# Nanobody edits against an NADPH-dependent FMN reductase

The target was an NADPH-dependent FMN reductase from Pseudomonadota.

Target sequence: MDLAALDDIPLYNADLDGDSPPASVAQLKAAIAGADGLVICSPEYNYGIPGVLKNAIDWASRPGFASPLKGKPALIMTASPGTAGGVRAQAQIRDALAATLARPLVRQHIAIAGVASRMQDGRLTDAPTLDFIRAGLADLIEEIRWLRTARPQQA

Starting nanobody, numbered sequentially along the chain: QVQLQESGGGLEQAGDSLRLSCAASGLTLSDRGNGWFRQAPGKEREFVAYITRNGRLTYYTNSVKGRFTISRDNAKNTVYLQMNSLKPEDTAVYYCARYKYYTYSEDPDDIDYWGQGTQVTVSS

A model of the two together, with the target as the first chain:
């Protein structure tokens, strides 16, 4: 599993979207293209996803209908300090991924409410929450396996 | 024992074409991205081309764009570099490379396995 940093990705600008994209964009797109699946973890800020995440999706969705996101299975996890666990961020991510022709998993959403009380020393320690996350990761792995047996080798 | 073996190098005239192959043993190439680097006499090893583990995305250094094509055949555990419209500036030892990580990089330090190299010489 590779972890992708989003903070060095410049703001999307169609004028920069050509044959020689910024290096951080090329790295993001190559990582997504080569991955069997994605795990997208997001807080909810102001009823939505952080600008850096939306920006990464905007870049990774290029070129339209032929991007590295096309056909990519994705597990979505959201968290909030309040009672809802980022349900609006969930909706935003799923809507954006649908536009990119990605494959967000159809399953019970991983939306972690009261996230501060489930953390200790910067780590998630709540056992029921960890078990729920592990079940989501298992579902992602199973979806990846299914797609490998159903899909012909890509050229 | 891991080995990457390049083949297909040789002496060509400017404007000619050449195809390099890189076959792996002891290692499944499709576990990571792959690339080609080259080293001219007296110069540092430089990035030429990159391909993702599944072949979906490729990148090239500017001087070879439109002339070189990287490809892979994962069933044969092999990566290729098709070099068209060769120039004397393409003269170098060409190295097959396997990346440490899933992501693109032009930095030789991000390579975990190198081939032995194959000489390409282009005369004017």
């Amino acid at each position: 599993m590779d972890l992708a940093a989003l903070d060095d990705i410049p703001l999307y600008n169609a004028d920069l979207d050509g044959d020689s994209p910024p290096a951080s964009v090329a790295q993001l797109k190559a990582a997504i293209a080569g991955a069997d699946g994605l795990v997208i973890c997001s807080p909810e800020y102001n009823y939505g996803i952080p600008g850096v995440l939306k920006n990464a999706i905007d870049w990774a969705s290029r070129p339209g209908f032929a991007s590295p996101l096309k056909g990519k299975p994705a597990l979505i996890m959201t968290a909030s300090p309040g009672t809802a666990g980022g349900v609006r961020a969930q909706a935003q991510i799923r809507d954006a991924l649908a536009a990119t022709l990605a494959r967000p998993l159809v399953r019970q959403h991983i939306a972690i409410a009261g996230v501060a009380s489930r953390m200790q020393d910067g780590r998630l320690t709540d056992a029921p929450t960890l078990d729920f996350i592990r079940a989501g990761l298992a579902d992602l792995i199973e979806e990846i396996r299914w797609l490998r047996t159903a899909r012909p080798q890509q050229a | 024992q891991v080995q990457l073996q390049e083949s297909g190098g040789g002496l060509e005239q400017a404007g000619d074409s050449l195809r390099l192959s890189c076959a792996a043993s002891g290692l499944t190439l499709s576990d990571r991205g792959n690339g080609w680097f080259r080293q001219a006499p007296g110069k540092e090893r430089e990035f030429v081309a990159y391909i993702t583990r599944n072949g979906r995305l490729t990148y090239y250094t500017n001087s070879v764009k439109g002339r070189f094509t990287i490809s892979r055949d994962n069933a044969k555990n092999t990566v290729y570099l098709q070099m068209n419209s060769l120039k004397p500036e393409d003269t170098a030892v060409y190295y097959c490379a396997r990346y440490k990580y899933y992501t693109y990089s032009e930095d030789p330090d991000d390579i975990d396995y190198w081939g032995q190299g194959t000489q390409v010489t282009v005369s004017s």

All structures and binding effects here were computed from modelled interfaces, not measured.

## Step 1: S105T

The first edit added a methyl group to S105, a residue in the binder's CDR3 that had no stable contact with the target. The modelled interface improved, and this became the working design.

T105 only grazed target Q27, but contacts shifted elsewhere. Binder R56, Y59 and Y102 picked up target P68, A30 and A35 respectively, while binder Y50 lost A30. Threonine's branched side chain may have helped by adjusting how the loop sat.

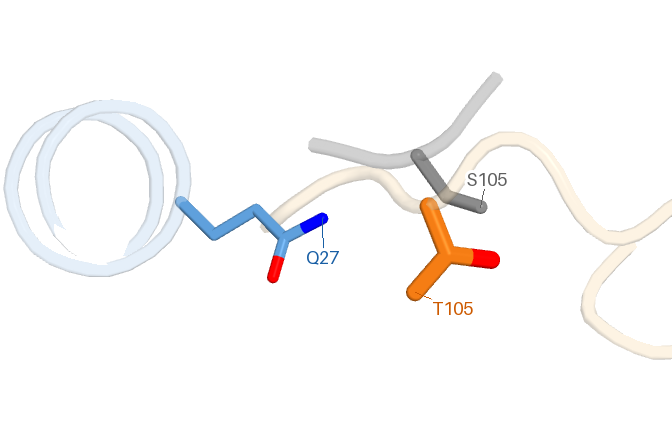
S105T beside target Q27, with the old side chain in gray, the new one in orange and target residues in blue. Each close-up shows one of several predicted models, with close polar atoms joined by dashes; some don't hold up in repeat predictions, and the text doesn't count them.

## Step 2: Y101K and Y104F

Two CDR3 tyrosines were replaced together. Y101 had brushed target D2, and Y104 had rested against A26, Q27 and A30 on a target helix. The pair gave a predicted gain and was carried forward.

K101 made closer contact with D2, and F104 kept the same helix partners, although binder R56 and Y102 gave up their new contacts with P68 and A35. Lysine plausibly suited the acidic D2, and the alanine-rich patch apparently did not need a tyrosine hydroxyl. Neither edit could be credited alone.

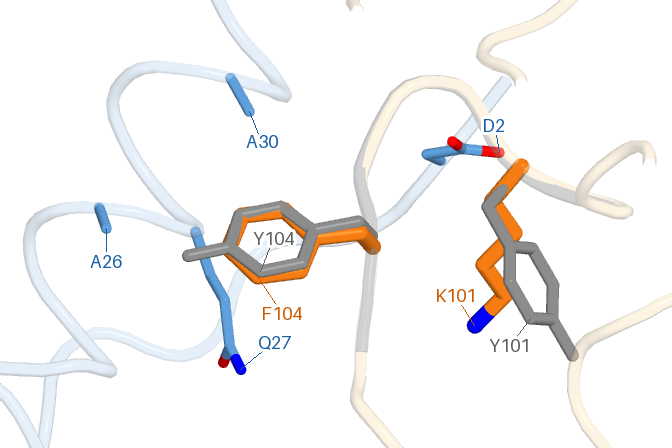
Y101K and Y104F with target D2, A26, Q27 and A30.

## Step 3: N54Q and Y59M

In CDR2, N54 had hydrogen-bonded to the backbone of target A33. Y59 had bonded to the backbone of target A26 and lain against A26 and A30. The variant ranked far worse and was dropped.

The model could not place it reliably on the target. Glutamine's extra length may have spoiled one backbone bond, and methionine lacks the hydroxyl to make the other, but either edit could have been responsible.

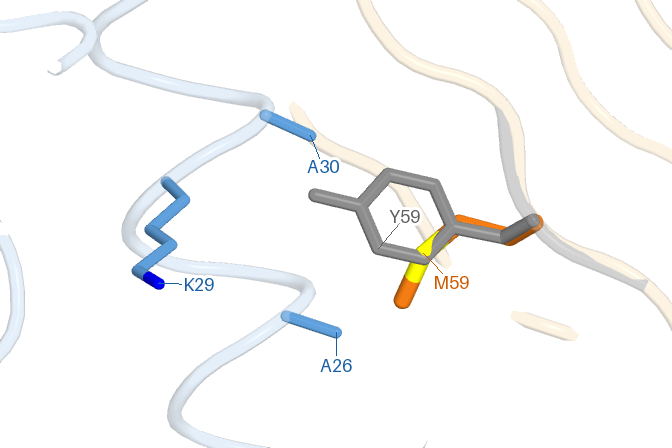
Y59M overlaid on the earlier design's pose, near target A26, K29 and A30.

## Step 4: T103I

T103 in CDR3 had hydrogen-bonded to the backbone of target Q27 while nestling against A30 and A31. Isoleucine here produced a large predicted loss, so threonine stayed.

No dependable binding pose emerged. Isoleucine keeps threonine's branching but is larger and has no hydroxyl, so it probably forfeited the bond and may have crowded the helix.

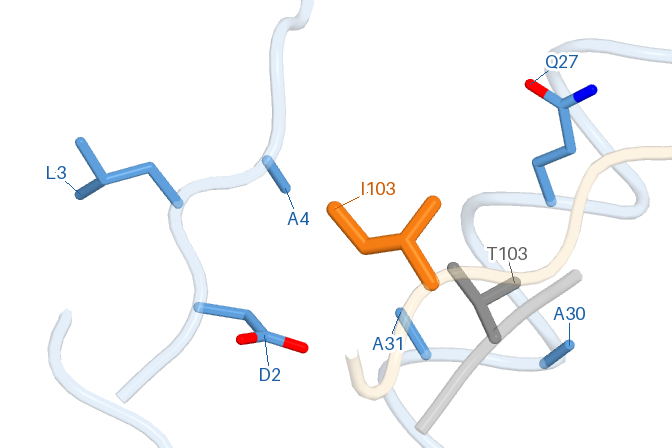
T103I among target D2, L3, A4, Q27, A30 and A31.

## Step 5: R53Y and T105Q

R53 in CDR2 had formed a salt bridge with target D36, and had both touched G34 and hydrogen-bonded to its backbone. T105 in CDR3 had only skimmed target Q27. Together the edits were computed to be strongly unfavorable and were not kept.

The variant's placement was uncertain. Losing the charge that paired with D36 seemed the likelier cause, though a contribution from Q105 could not be excluded.

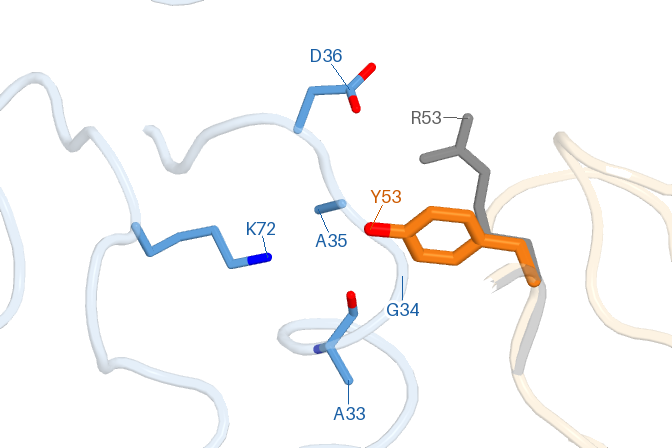
R53Y superposed on the earlier design's pose, with target A33, G34, A35, D36 and K72.

## Step 6: T103S

This edit removed the methyl group from binder T103, which had bonded to the target Q27 backbone and touched A30 and A31. Serine came out far behind in the prediction, leaving the working design unchanged.

There was no trustworthy pose to inspect. Since serine retains a hydroxyl, hydrogen-bonding ability alone was apparently not enough. Taken with T103I, this suggested that the site needed both the hydroxyl and the small methyl group that fitted against the alanines.

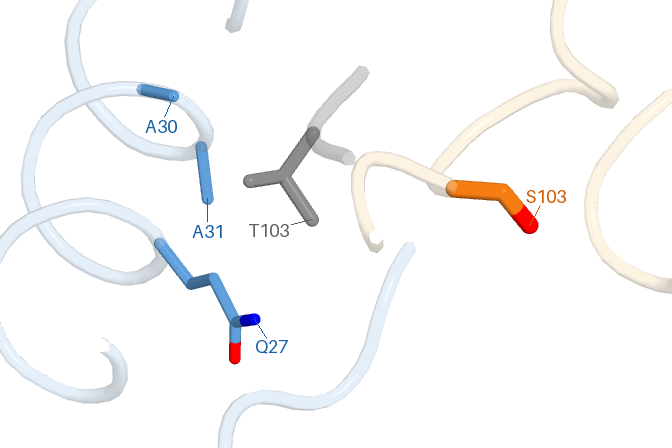
T103S set into the earlier design's pose, next to target Q27, A30 and A31.

## Step 7: L57I

L57 in CDR2, which had leaned on target K29 and A33, was exchanged for its isomer. The design ranked worse, and leucine was retained.

I57 touched the same residues, so the contacts did not explain the loss. Branching closer to the backbone may have fitted less comfortably.

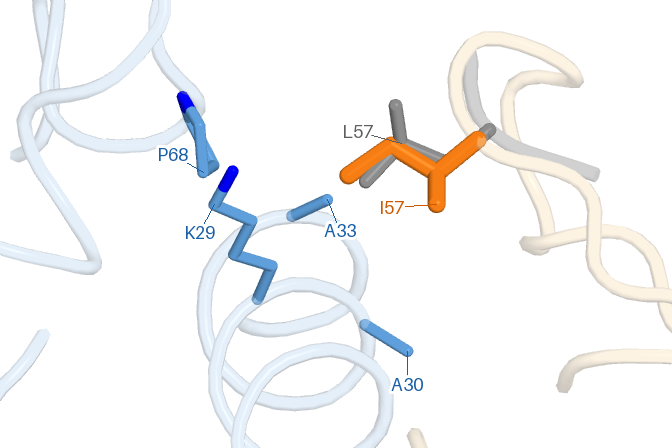
L57I with target K29, A30, A33 and P68.

## Step 8: F104W and T105S

Binder F104, which had covered target A26, Q27 and A30, was enlarged, and T105, at the fringe of Q27, was returned to serine. The modelled interface deteriorated sharply, and both edits were discarded.

The model settled on no convincing arrangement. Tryptophan may have been too bulky for the patch, but the variant also undid the first step's edit, so the causes could not be separated.

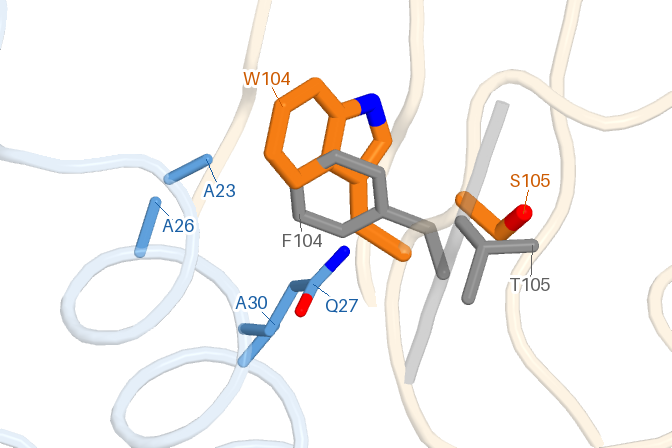
F104W and T105S near target A23, A26, Q27 and A30.

## Step 9: K101G and F104P

In CDR3, K101 had lain against target D2, and F104 against A26, Q27 and A30. Substituting glycine and proline led to a large predicted loss, and the working design stood.

The complex could not be modelled with confidence. The edits removed a charged side chain and an aromatic ring, and since glycine loosens a backbone while proline restricts it, they may also have reshaped the loop.

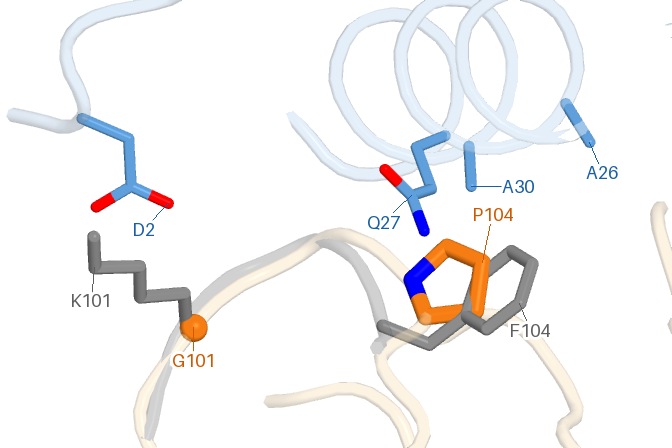
K101G and F104P mapped onto the earlier design's pose, with target D2, A26, Q27 and A30.

## Step 10: K101N and F104E

The same binder positions, K101 by target D2 and F104 on the helix, next received a neutral amide and an acid. This combination ranked far worse and was set aside.

Its position on the target was unresolved. Burying glutamate's charge against alanines would probably be costly, and asparagine offers D2 no opposite charge, but the share of each was unknown.

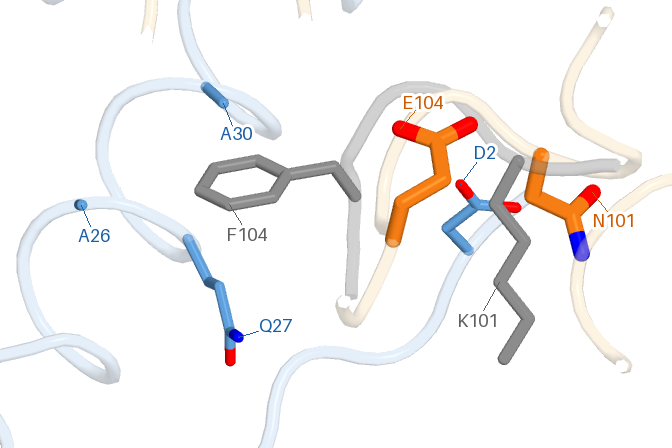
K101N and F104E overlaid on the earlier design's pose, beside target D2, A26, Q27 and A30.

## Step 11: R53T and R56F

Two CDR2 arginines were replaced. R53 had engaged target G34 and D36, and R56 had hydrogen-bonded to the backbone of target S67. The result was computed to be very unfavorable, so both arginines remained.

No reliable pose was found. Threonine cannot form the D36 salt bridge, and phenylalanine's side chain cannot donate a hydrogen bond. The outcome was consistent with an important role for R53, without isolating it.

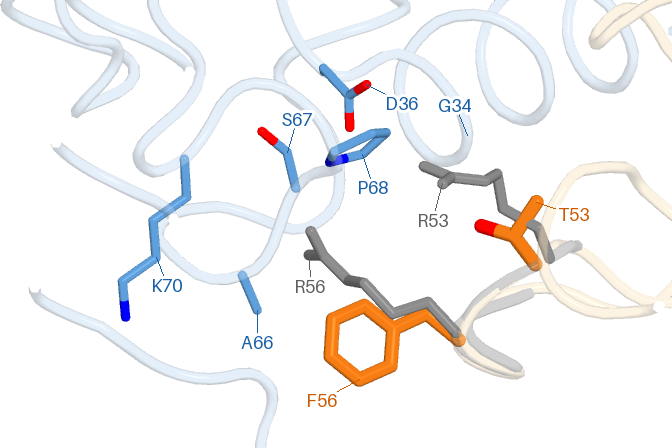
R53T and R56F placed on the earlier design's pose, with target G34, D36, A66, S67, P68 and K70.

## Step 12: L57Y

An aromatic ring replaced binder L57, which had been touching target K29 and A33. Tyrosine came out ahead in the prediction and entered the working design.

Y57 lay against A26, K29 and A30, giving up A33. Binder Y50 also regained target A30, and binder T52 reached G34. The flat ring probably covered the alanines and the hydrocarbon part of K29 better than leucine or isoleucine had, helping CDR2 settle along the helix.

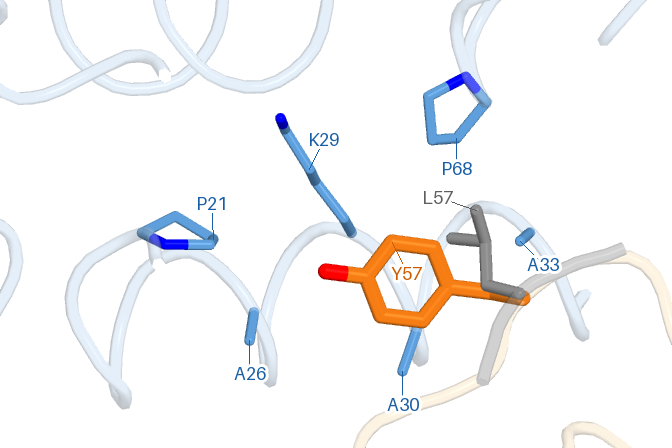
L57Y with target P21, A26, K29, A30, A33 and P68.

## Step 13: F104P

Proline alone now replaced binder F104, the ring over target A26, Q27 and A30. The modelled interface deteriorated greatly, and phenylalanine was kept.

The variant had no well-defined pose. Proline was thus enough for a large loss even with K101 present, presumably because it covered less of the helix, distorted CDR3, or both.

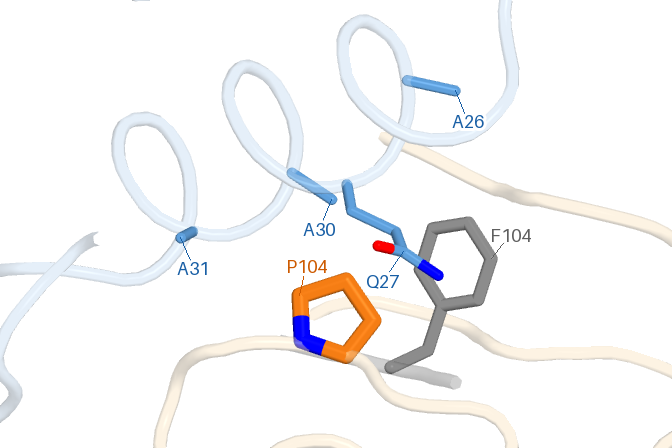
F104P next to target A26, Q27, A30 and A31.

## Step 14: D109S

This edit removed a negative charge from CDR3 at D109, which had made no lasting contact with the target. The prediction was essentially unchanged, and the working design kept aspartate.

S109 also stayed clear of the target, which probably explained why the swap mattered so little.

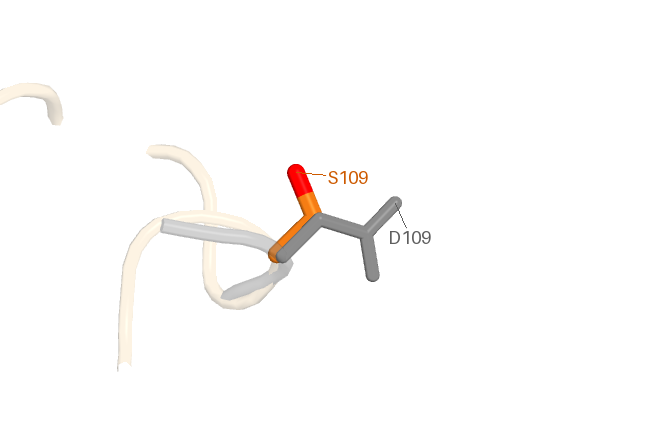
D109S, with no target residue near enough to be drawn.

## Step 15: K101R and F104W

Both CDR3 residues were enlarged within their chemical class. K101 by now touched target D2 only lightly, while F104 still covered A26, Q27 and A30. The pair ranked far worse and was not adopted.

R101 sat against D2, and W104 kept A26 and Q27 but lost A30. Binder R56 gained a backbone bond to target A66, Y57 reached P68, and Y102 reached G34. However, binder Y50 lost A30, T52 lost G34, and N54 lost its bond to A33. The larger ring may have pushed the binder out of its fit along the helix, in line with step 8, although tryptophan was never tried alone.

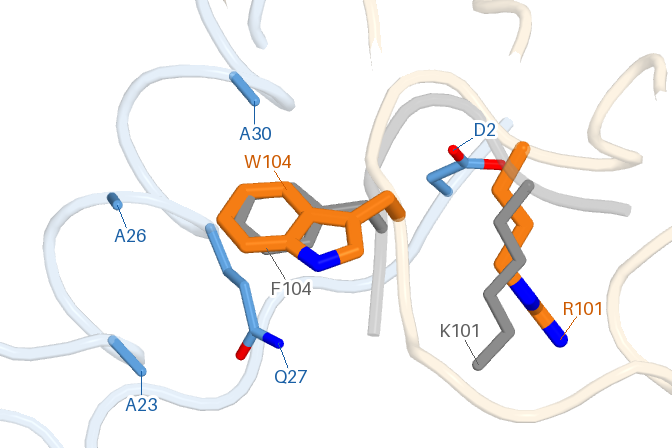
K101R and F104W with target D2, A23, A26, Q27 and A30.

## Step 16: R53K and Y59D

Binder R53 had held target G34 and D36, despite lying near the like charge of target R148. Binder Y59 had rested on A26. Changing both CDR2 residues brought a large predicted loss, and neither edit was kept.

The model gave no credible placement. Lysine preserves the charge but may not reproduce arginine's reach and hydrogen bonding, while aspartate puts an acid where a ring had met an alanine. Either could have accounted for the result.

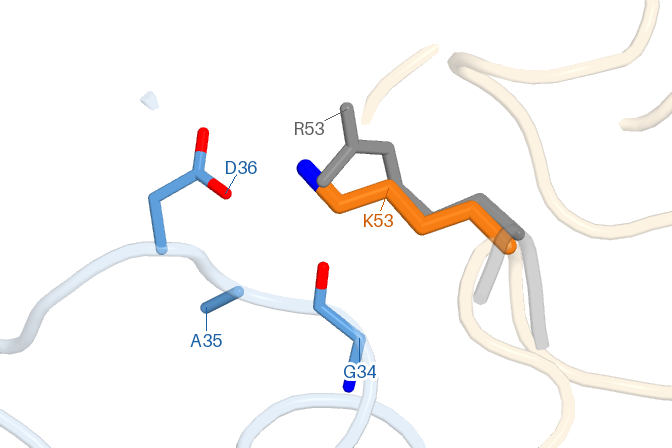
R53K superposed on the earlier design's pose, near target G34, A35 and D36.

## Step 17: Y57R

Binder Y57, lying across target A26, K29 and A30, was changed to arginine. The edit was computed to be highly unfavorable, and tyrosine stayed.

The binding arrangement became uncertain. Arginine would have brought a positive charge close to K29 while removing the ring, a plausible reason for its faring worse than the uncharged residues tried here.

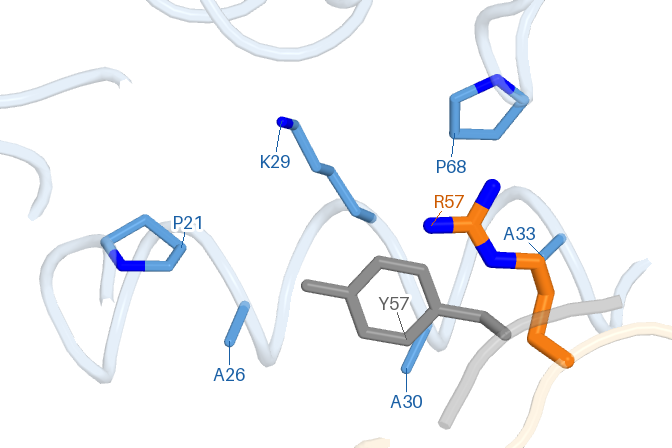
Y57R among target P21, A26, K29, A30, A33 and P68.

## Step 18: F104I

Binder F104, still on target A26, Q27 and A30, was exchanged for a branched aliphatic residue. Isoleucine fell far behind in the prediction and was not carried forward.

The model could not position this variant with confidence. Hydrophobicity alone was apparently insufficient, and the patch seemed to favor the shape of a single flat ring.

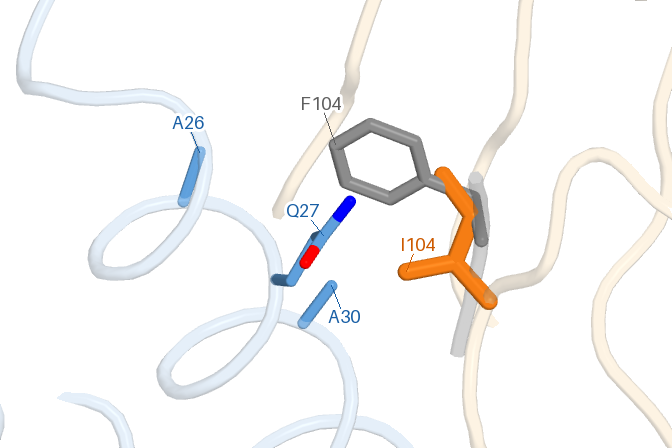
F104I beside target A26, Q27 and A30.

## The final design

The best design came from step 12 and carried L57Y, Y101K, Y104F and S105T. It ranked far better than the starting nanobody, and its predicted interface was of moderate confidence.

Final sequence: QVQLQESGGGLEQAGDSLRLSCAASGLTLSDRGNGWFRQAPGKEREFVAYITRNGRYTYYTNSVKGRFTISRDNAKNTVYLQMNSLKPEDTAVYYCARYKKYTFTEDPDDIDYWGQGTQVTVSS

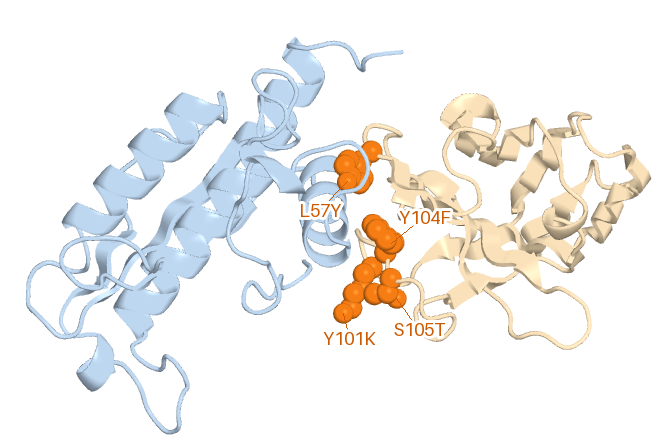
The whole final complex, with the target in pale blue, the binder in pale orange and side chains that differ from the start as orange spheres.

## What the predictions favored

The modelled interface centered on the target's alanine-rich helix from A26 to G34. The predictions favored covering it with aromatic rings: tyrosine at binder 57 and phenylalanine at 104, supported by Y50 and Y59. Binder 103 needed threonine, probably for its combination of a backbone bond to Q27 and a snug fit against A30 and A31. Threonine was also preferred over serine at 105.

Polar contacts surrounded this patch. Binder R53 paired with target D36 and the G34 backbone, N54 bonded to the A33 backbone, and framework K65 bonded to S20. Binder Y102 held target D2, with K101 nearby. Every variant replacing R53, N54 or Y59 fared much worse, which argued for keeping them, though each included a second edit.

The predictions argued against isoleucine or arginine at binder 57, serine or isoleucine at 103, and proline or isoleucine at 104. Tryptophan and glutamate at 104 also looked unfavorable, on the weaker evidence of paired edits. Overall, they favored uncharged, closely fitting side chains on the helix, with positive charge directed toward target D36 and D2 and away from K29.